# Shaping a minibinder for N-acetylglucosamine-6-phosphate deacetylase

Our target is N-acetylglucosamine-6-phosphate deacetylase from Bacillota, and our binder is a 63-residue helical minibinder. All the structures and outcomes we will discuss come from computation, not measurement.

The target sequence: MKGFKNVKAYVEGKGVITTDIGIENGKIAFIQENSGKITEPFNVKEGEIVVPGFIDEHIHGAMGSDAMDGTTEALNVIAKAVASEGTTGFLATTMTQSPENILKAMGAVKEYVEKDVDEGAKVLGIHLEGPFISVKHVGAQPIQYVAKPEVETFDKYNKASGGNIKIVSLAPEVEGADELIRHLAAIGVTASAGHTDAGYNEMSHAIESGLKNVTHTYNAQKPLHHREVGTVGSAMLFDELRCEAICDTIHLSVPAIKLLIKNKPHDKFVLITDSMRAKHLPDGVSELGGQEVFVKNGEARLKDGTLAGSILKMNHAVKNVVEKCGVSFTDAIDFATINPAKSLGLEDKIGSIKTGKNADFAVLDKDFNVTLTVRNGKTIFAK

The starting design: MDFDQYDPKELILILEKFYRNNRDTMTPEERAEVERLARELRDGDDPEVRRAAAELLEEMAAQ

The binder's first helix spans two parts of the target. At one end, binder residues Y6, E10, L13 and I14 meet a target helix carrying E73, N76, V77, K80 and A81, with the target's M63 alongside. At the other, binder residues F18, N21 and N22 meet a loop and strand running from P282 to S286.

Each trial applies one or more swaps to the current lead, the best design so far, and is compared with it.

## The two ends of the first helix

Trial 1 is N22R+E30Y. The binder's N22 rests against the target's G284 and hydrogen-bonds to the backbone of V285, while the binder's E30 only grazes the target's P282. For this variant, the interface is predicted to bind worse. It finds no reliable placement, so we have no contacts to explain the loss and cannot assign it to either swap. We keep the starting design.

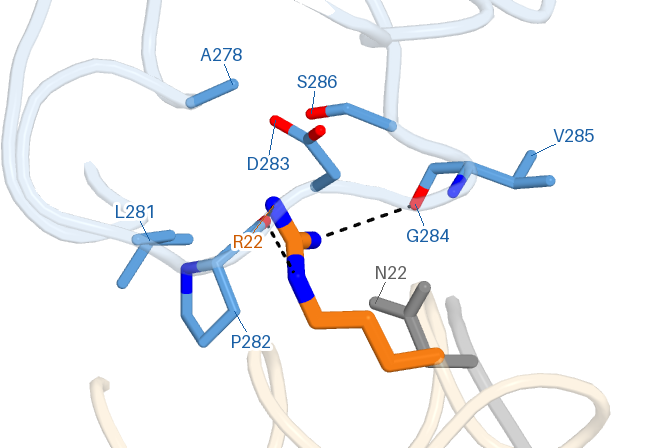
N22R beside target residues L281 to S286, with the old side chain in gray, the new one in orange and the target's residues in blue. Dashes in these pictures mark polar contacts in a single prediction; only those that persist from model to model count as bonds in the text.

Trial 2 is E10R. The binder's E10 forms a salt bridge with the target's K80, hydrogen-bonds to N76 and lies against V77, though it also sits near the like charge of E119. This binder is expected to bind more weakly than the current lead, and its position is uncertain. Arginine probably costs the salt bridge and sets a positive charge beside K80. We leave it behind.

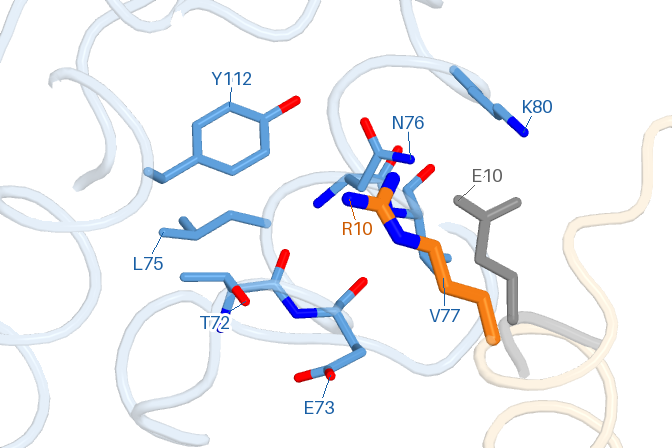
E10R, laid onto the earlier design's pose, near target residues E73, N76, V77 and K80.

Trial 3 is Y6F+D7Q+N21L. The binder's Y6 nestles against the target's M63, V77 and K80 and hydrogen-bonds to the backbone of A81. Binder D7 brushes K80, and binder N21 leans on the target's S286. Against the current lead, predicted binding is judged better, and all three swaps carry forward.

F6 keeps the same neighbors but trades the hydrogen bond for packing against A81. Q7 still only brushes K80, and L21 still meets S286. Elsewhere, the binder's K17 gains a salt bridge with the target's D69 and stops pressing against R277. A purely nonpolar ring may suit the patch around M63, but we cannot separate the three contributions.

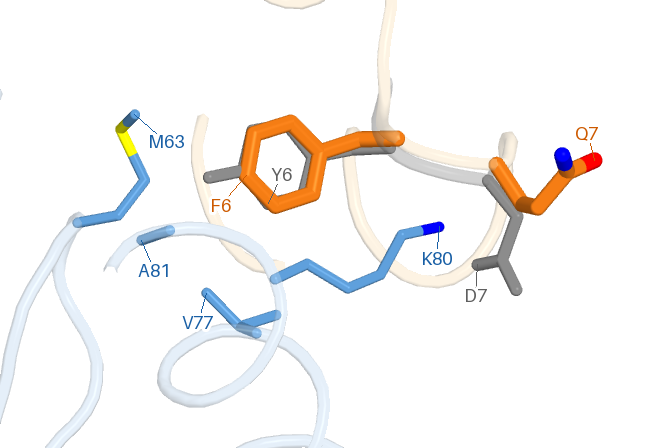
Y6F and D7Q with target residues M63, V77, K80 and A81.

## The aromatic contacts and the P282 loop

Trial 4 is F6M+F18Y+T25A. The binder's F6 sits among the target's M63, V77, K80 and A81. Binder F18 rests on the target's P282, and binder T25 just reaches V285. When these swaps are applied, contact with the target should weaken sharply. No dependable arrangement emerges. Losing a rigid ring at position 6 or adding a hydroxyl at 18 could each disturb packing, but no swap is isolated, and none is kept.

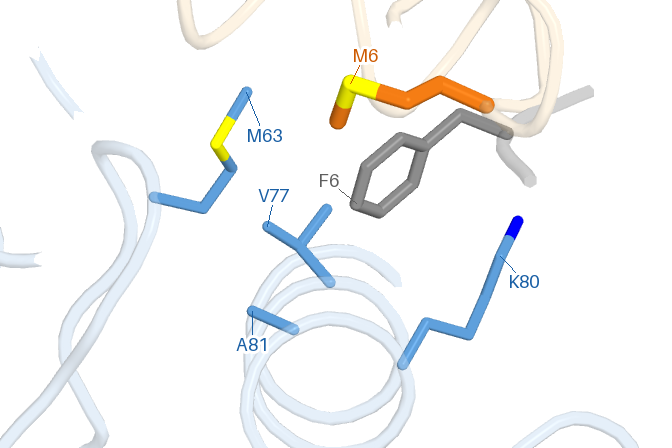
F6M with target residues M63, V77, K80 and A81.

Trial 5 is F18M alone, changing the binder ring that rests on the target's P282. For this variant, the modelled interface binds worse, with no settled position on the target. Aromatic faces pack well against proline, and flexible methionine is probably a poor substitute for that flat surface. F18 stays.

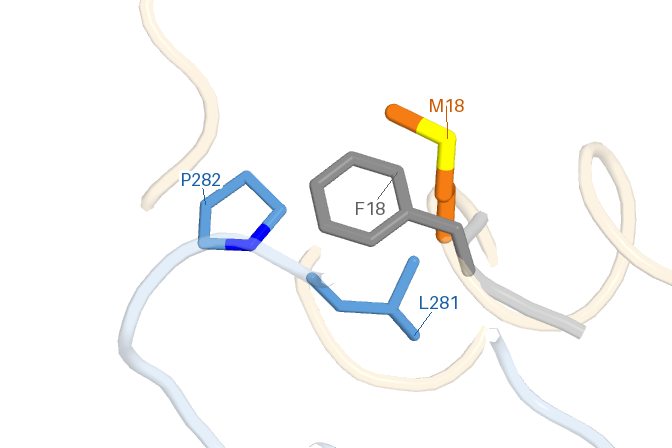
F18M beside target residues L281 and P282.

Trial 6 is E30Y alone. In the current lead, E30, on the binder's second helix, lies against the target's P282. This binder is predicted to bind more strongly and becomes the current lead. Y30 touches the same proline, so the likely gain is in the quality of the contact: an aromatic ring covers a nonpolar surface better than a charged carboxylate does.

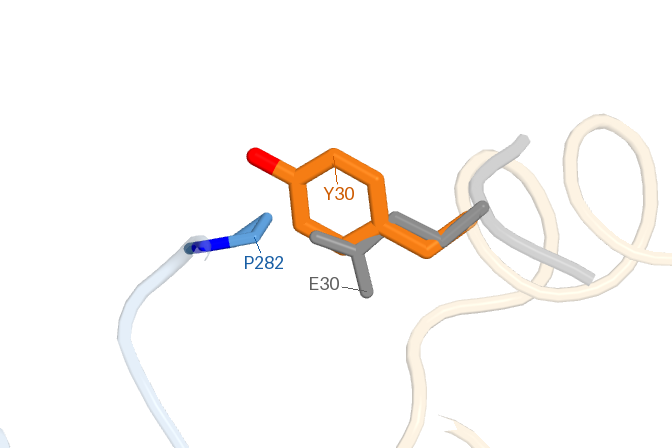
E30Y beside the target's P282.

Trial 7 is M1T+I14E+N22Q. The binder's M1 touches the target's P282, and binder I14 fits against M63 and V77. Binder N22 lies along the target's G284 and V285, hydrogen-bonding to the latter's backbone. Predicted binding is judged far worse than the current lead's, and the model cannot place the variant with confidence. Burying a charge against methionine and valine makes I14E a natural suspect, though the other swaps may contribute. We keep none of them.

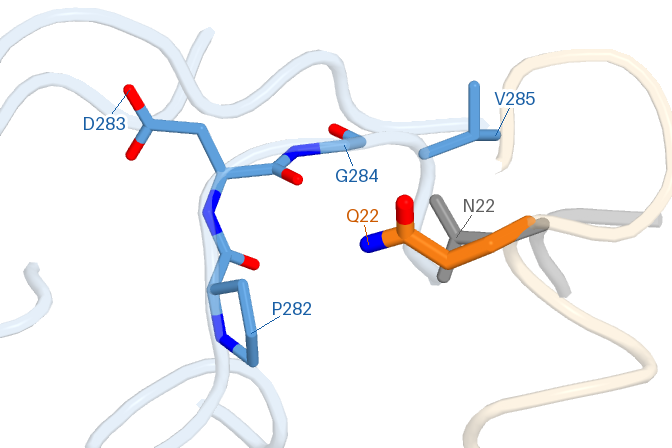
N22Q, laid onto the earlier design's pose, beside target residues P282 to V285.

Trial 8 is N22R alone, again replacing the binder asparagine that meets the target's G284 and V285. When it is applied, predicted contact with the target strengthens, and we have a new lead.

R22 stays against both residues and hydrogen-bonds to the backbones of the target's P282, D283 and V285. Arginine's long reach and hydrogen-bond donors seem well matched to this loop's carbonyls. Meanwhile, binder Q5 picks up the target's F381, binder L21 picks up R277, and binder F6 slips away from V77.

Notice that the current lead now holds both swaps from trial 1. The difference is Y6F+D7Q+N21L, which suggests that their benefit depends on the rest of the binder, though the contacts do not tell us how.

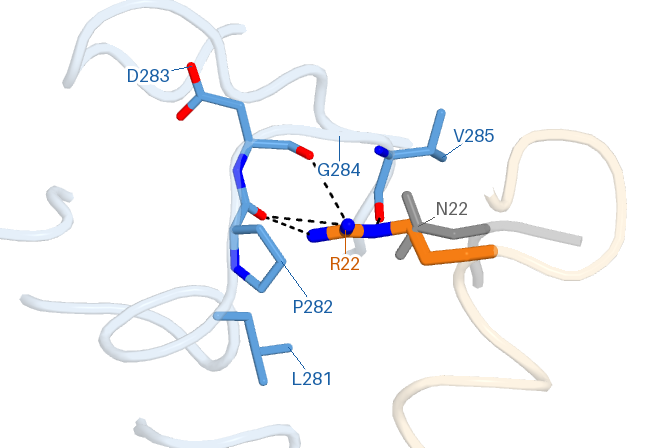
N22R with target residues L281, P282, D283, G284 and V285.

## The third helix

Trial 9 is E48D. The binder's E48 makes no lasting contact with the target. For this variant, the interface is predicted to bind about the same. D48 makes no lasting contact either, so keeping the charge while shortening the side chain probably changes little that the target encounters. The current lead keeps E48.

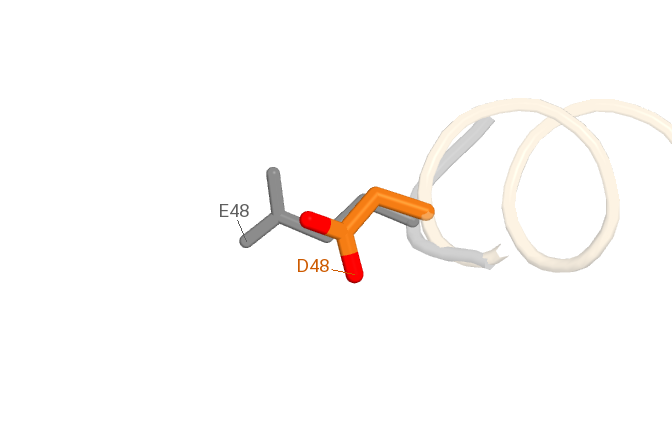
E48D, with no target residue close enough to be drawn.

## Along the first helix and the loop before it

Trial 10 is F6Y+L21F+R22D. The binder's F6 touches the target's M63, K80 and A81, and binder L21 touches R277 and S286. Binder R22 hydrogen-bonds along the backbone of the target's P282 loop. This binder is expected to bind far more weakly than the current lead, and it has no convincing pose. Aspartate cannot donate the hydrogen bonds that arginine does, which is one plausible cause. The restored hydroxyl at 6 and the bulkier ring at 21 may also matter. All three swaps are dropped.

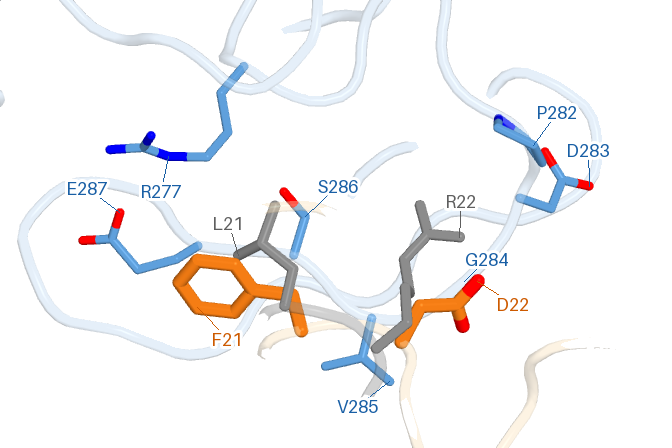
L21F and R22D near target residues R277 and P282 to E287.

Trial 11 is Q5N+L13I. The binder's Q5 touches the target's F381 and hydrogen-bonds with K80, using its own backbone as well as that of K80. Binder L13 lies against the target's E73. Against the current lead, computed binding is judged better, and both swaps carry forward.

N5 keeps the old contacts and adds a hydrogen bond to the backbone of the target's I380. I13 meets V77 as well as E73, and the binder's K9 gains a salt bridge with the target's E119. The shorter amide and the differently branched side chain may each fit more snugly, but the credit belongs to the pair.

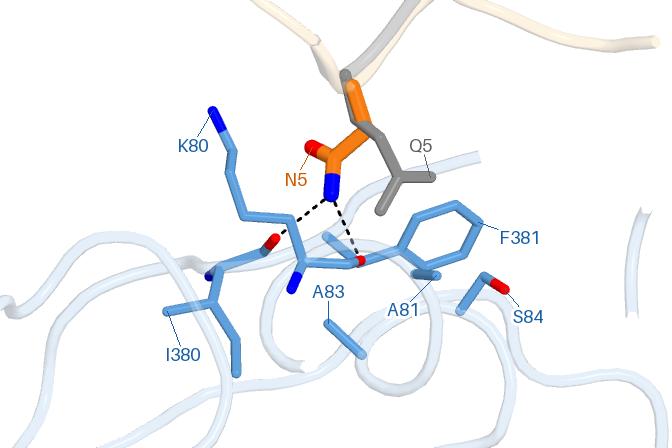
Q5N with target residues K80, A81, A83, S84, I380 and F381.

Trial 12 is E10D+Y19W. The binder's E10 still pairs with the target's K80, hydrogen-bonds to N76 and touches V77, while binder Y19 has no regular partner on the target. When these swaps are applied, contact should weaken greatly. The variant's placement is unresolved. Position 10 looks the likelier cause, although tryptophan could disturb the binder's own packing. We keep neither swap.

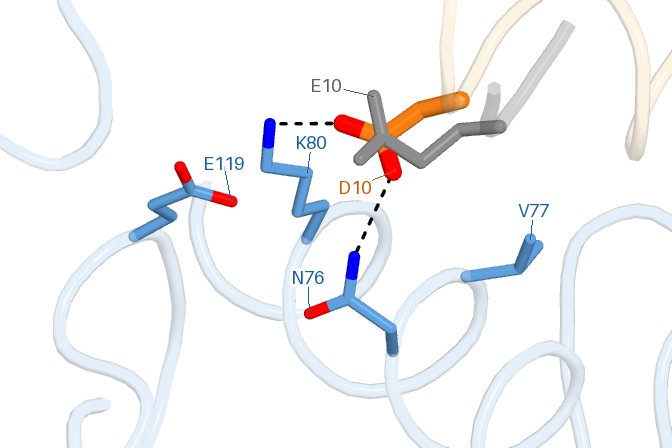
E10D with target residues N76, V77, K80 and E119.

Trial 13 is E10D alone, changing the same binder contacts with the target's N76, V77 and K80. For this variant, the interface is predicted to bind far worse, again without a trustworthy pose. So this swap is enough to cause a large loss without Y19W. Aspartate keeps the charge but is one methylene shorter, and it probably cannot reach both K80 and N76 while covering V77. E10 stays.

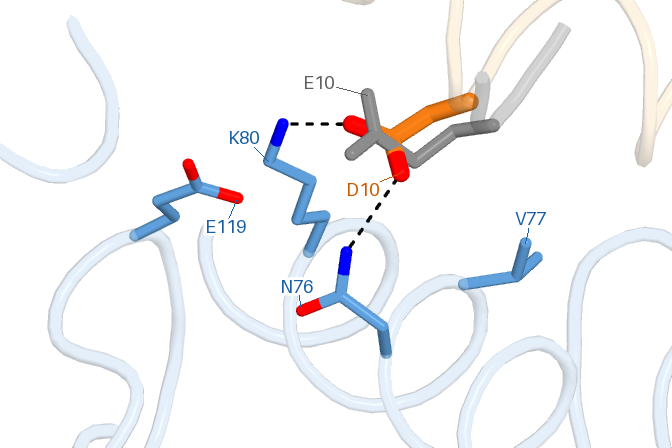
E10D, as a single swap, with target residues N76, V77, K80 and E119.

## What this target wants

The best design comes from trial 11 and carries Q5N+Y6F+D7Q+L13I+N21L+N22R+E30Y. It is predicted to bind far better than the starting design, with a confidently modelled interface.

Its sequence: MDFDNFQPKELIIILEKFYRLRRDTMTPEYRAEVERLARELRDGDDPEVRRAAAELLEEMAAQ

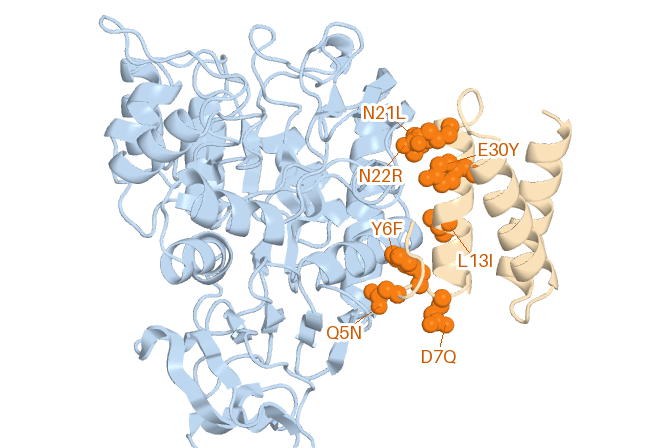
The whole final complex, with the target in pale blue, the binder in pale orange and the side chains that differ from the start as orange spheres.

Along the target's helix, the predictions favor glutamate at binder position 10, where both charge and length appear to matter. Around it, the binder's F6, I13 and I14 cover the target's M63, V77 and A81, and a short amide at position 5 reaches the backbone near K80 and I380. The binder's K9 and K17 pair with the target's E119 and D69, though neither lysine was varied.

At the target's P282 loop, the predictions favor phenylalanine at binder position 18 and tyrosine at 30 against the proline, with arginine at 22 donating hydrogen bonds to the backbone. The last two help in a binder that already carries F6, Q7 and L21.

The predictions argue against shortening E10, reversing its charge or replacing F18 with methionine. With less certainty, because those swaps came in groups, they also discourage a negative charge at binder positions 14 and 22.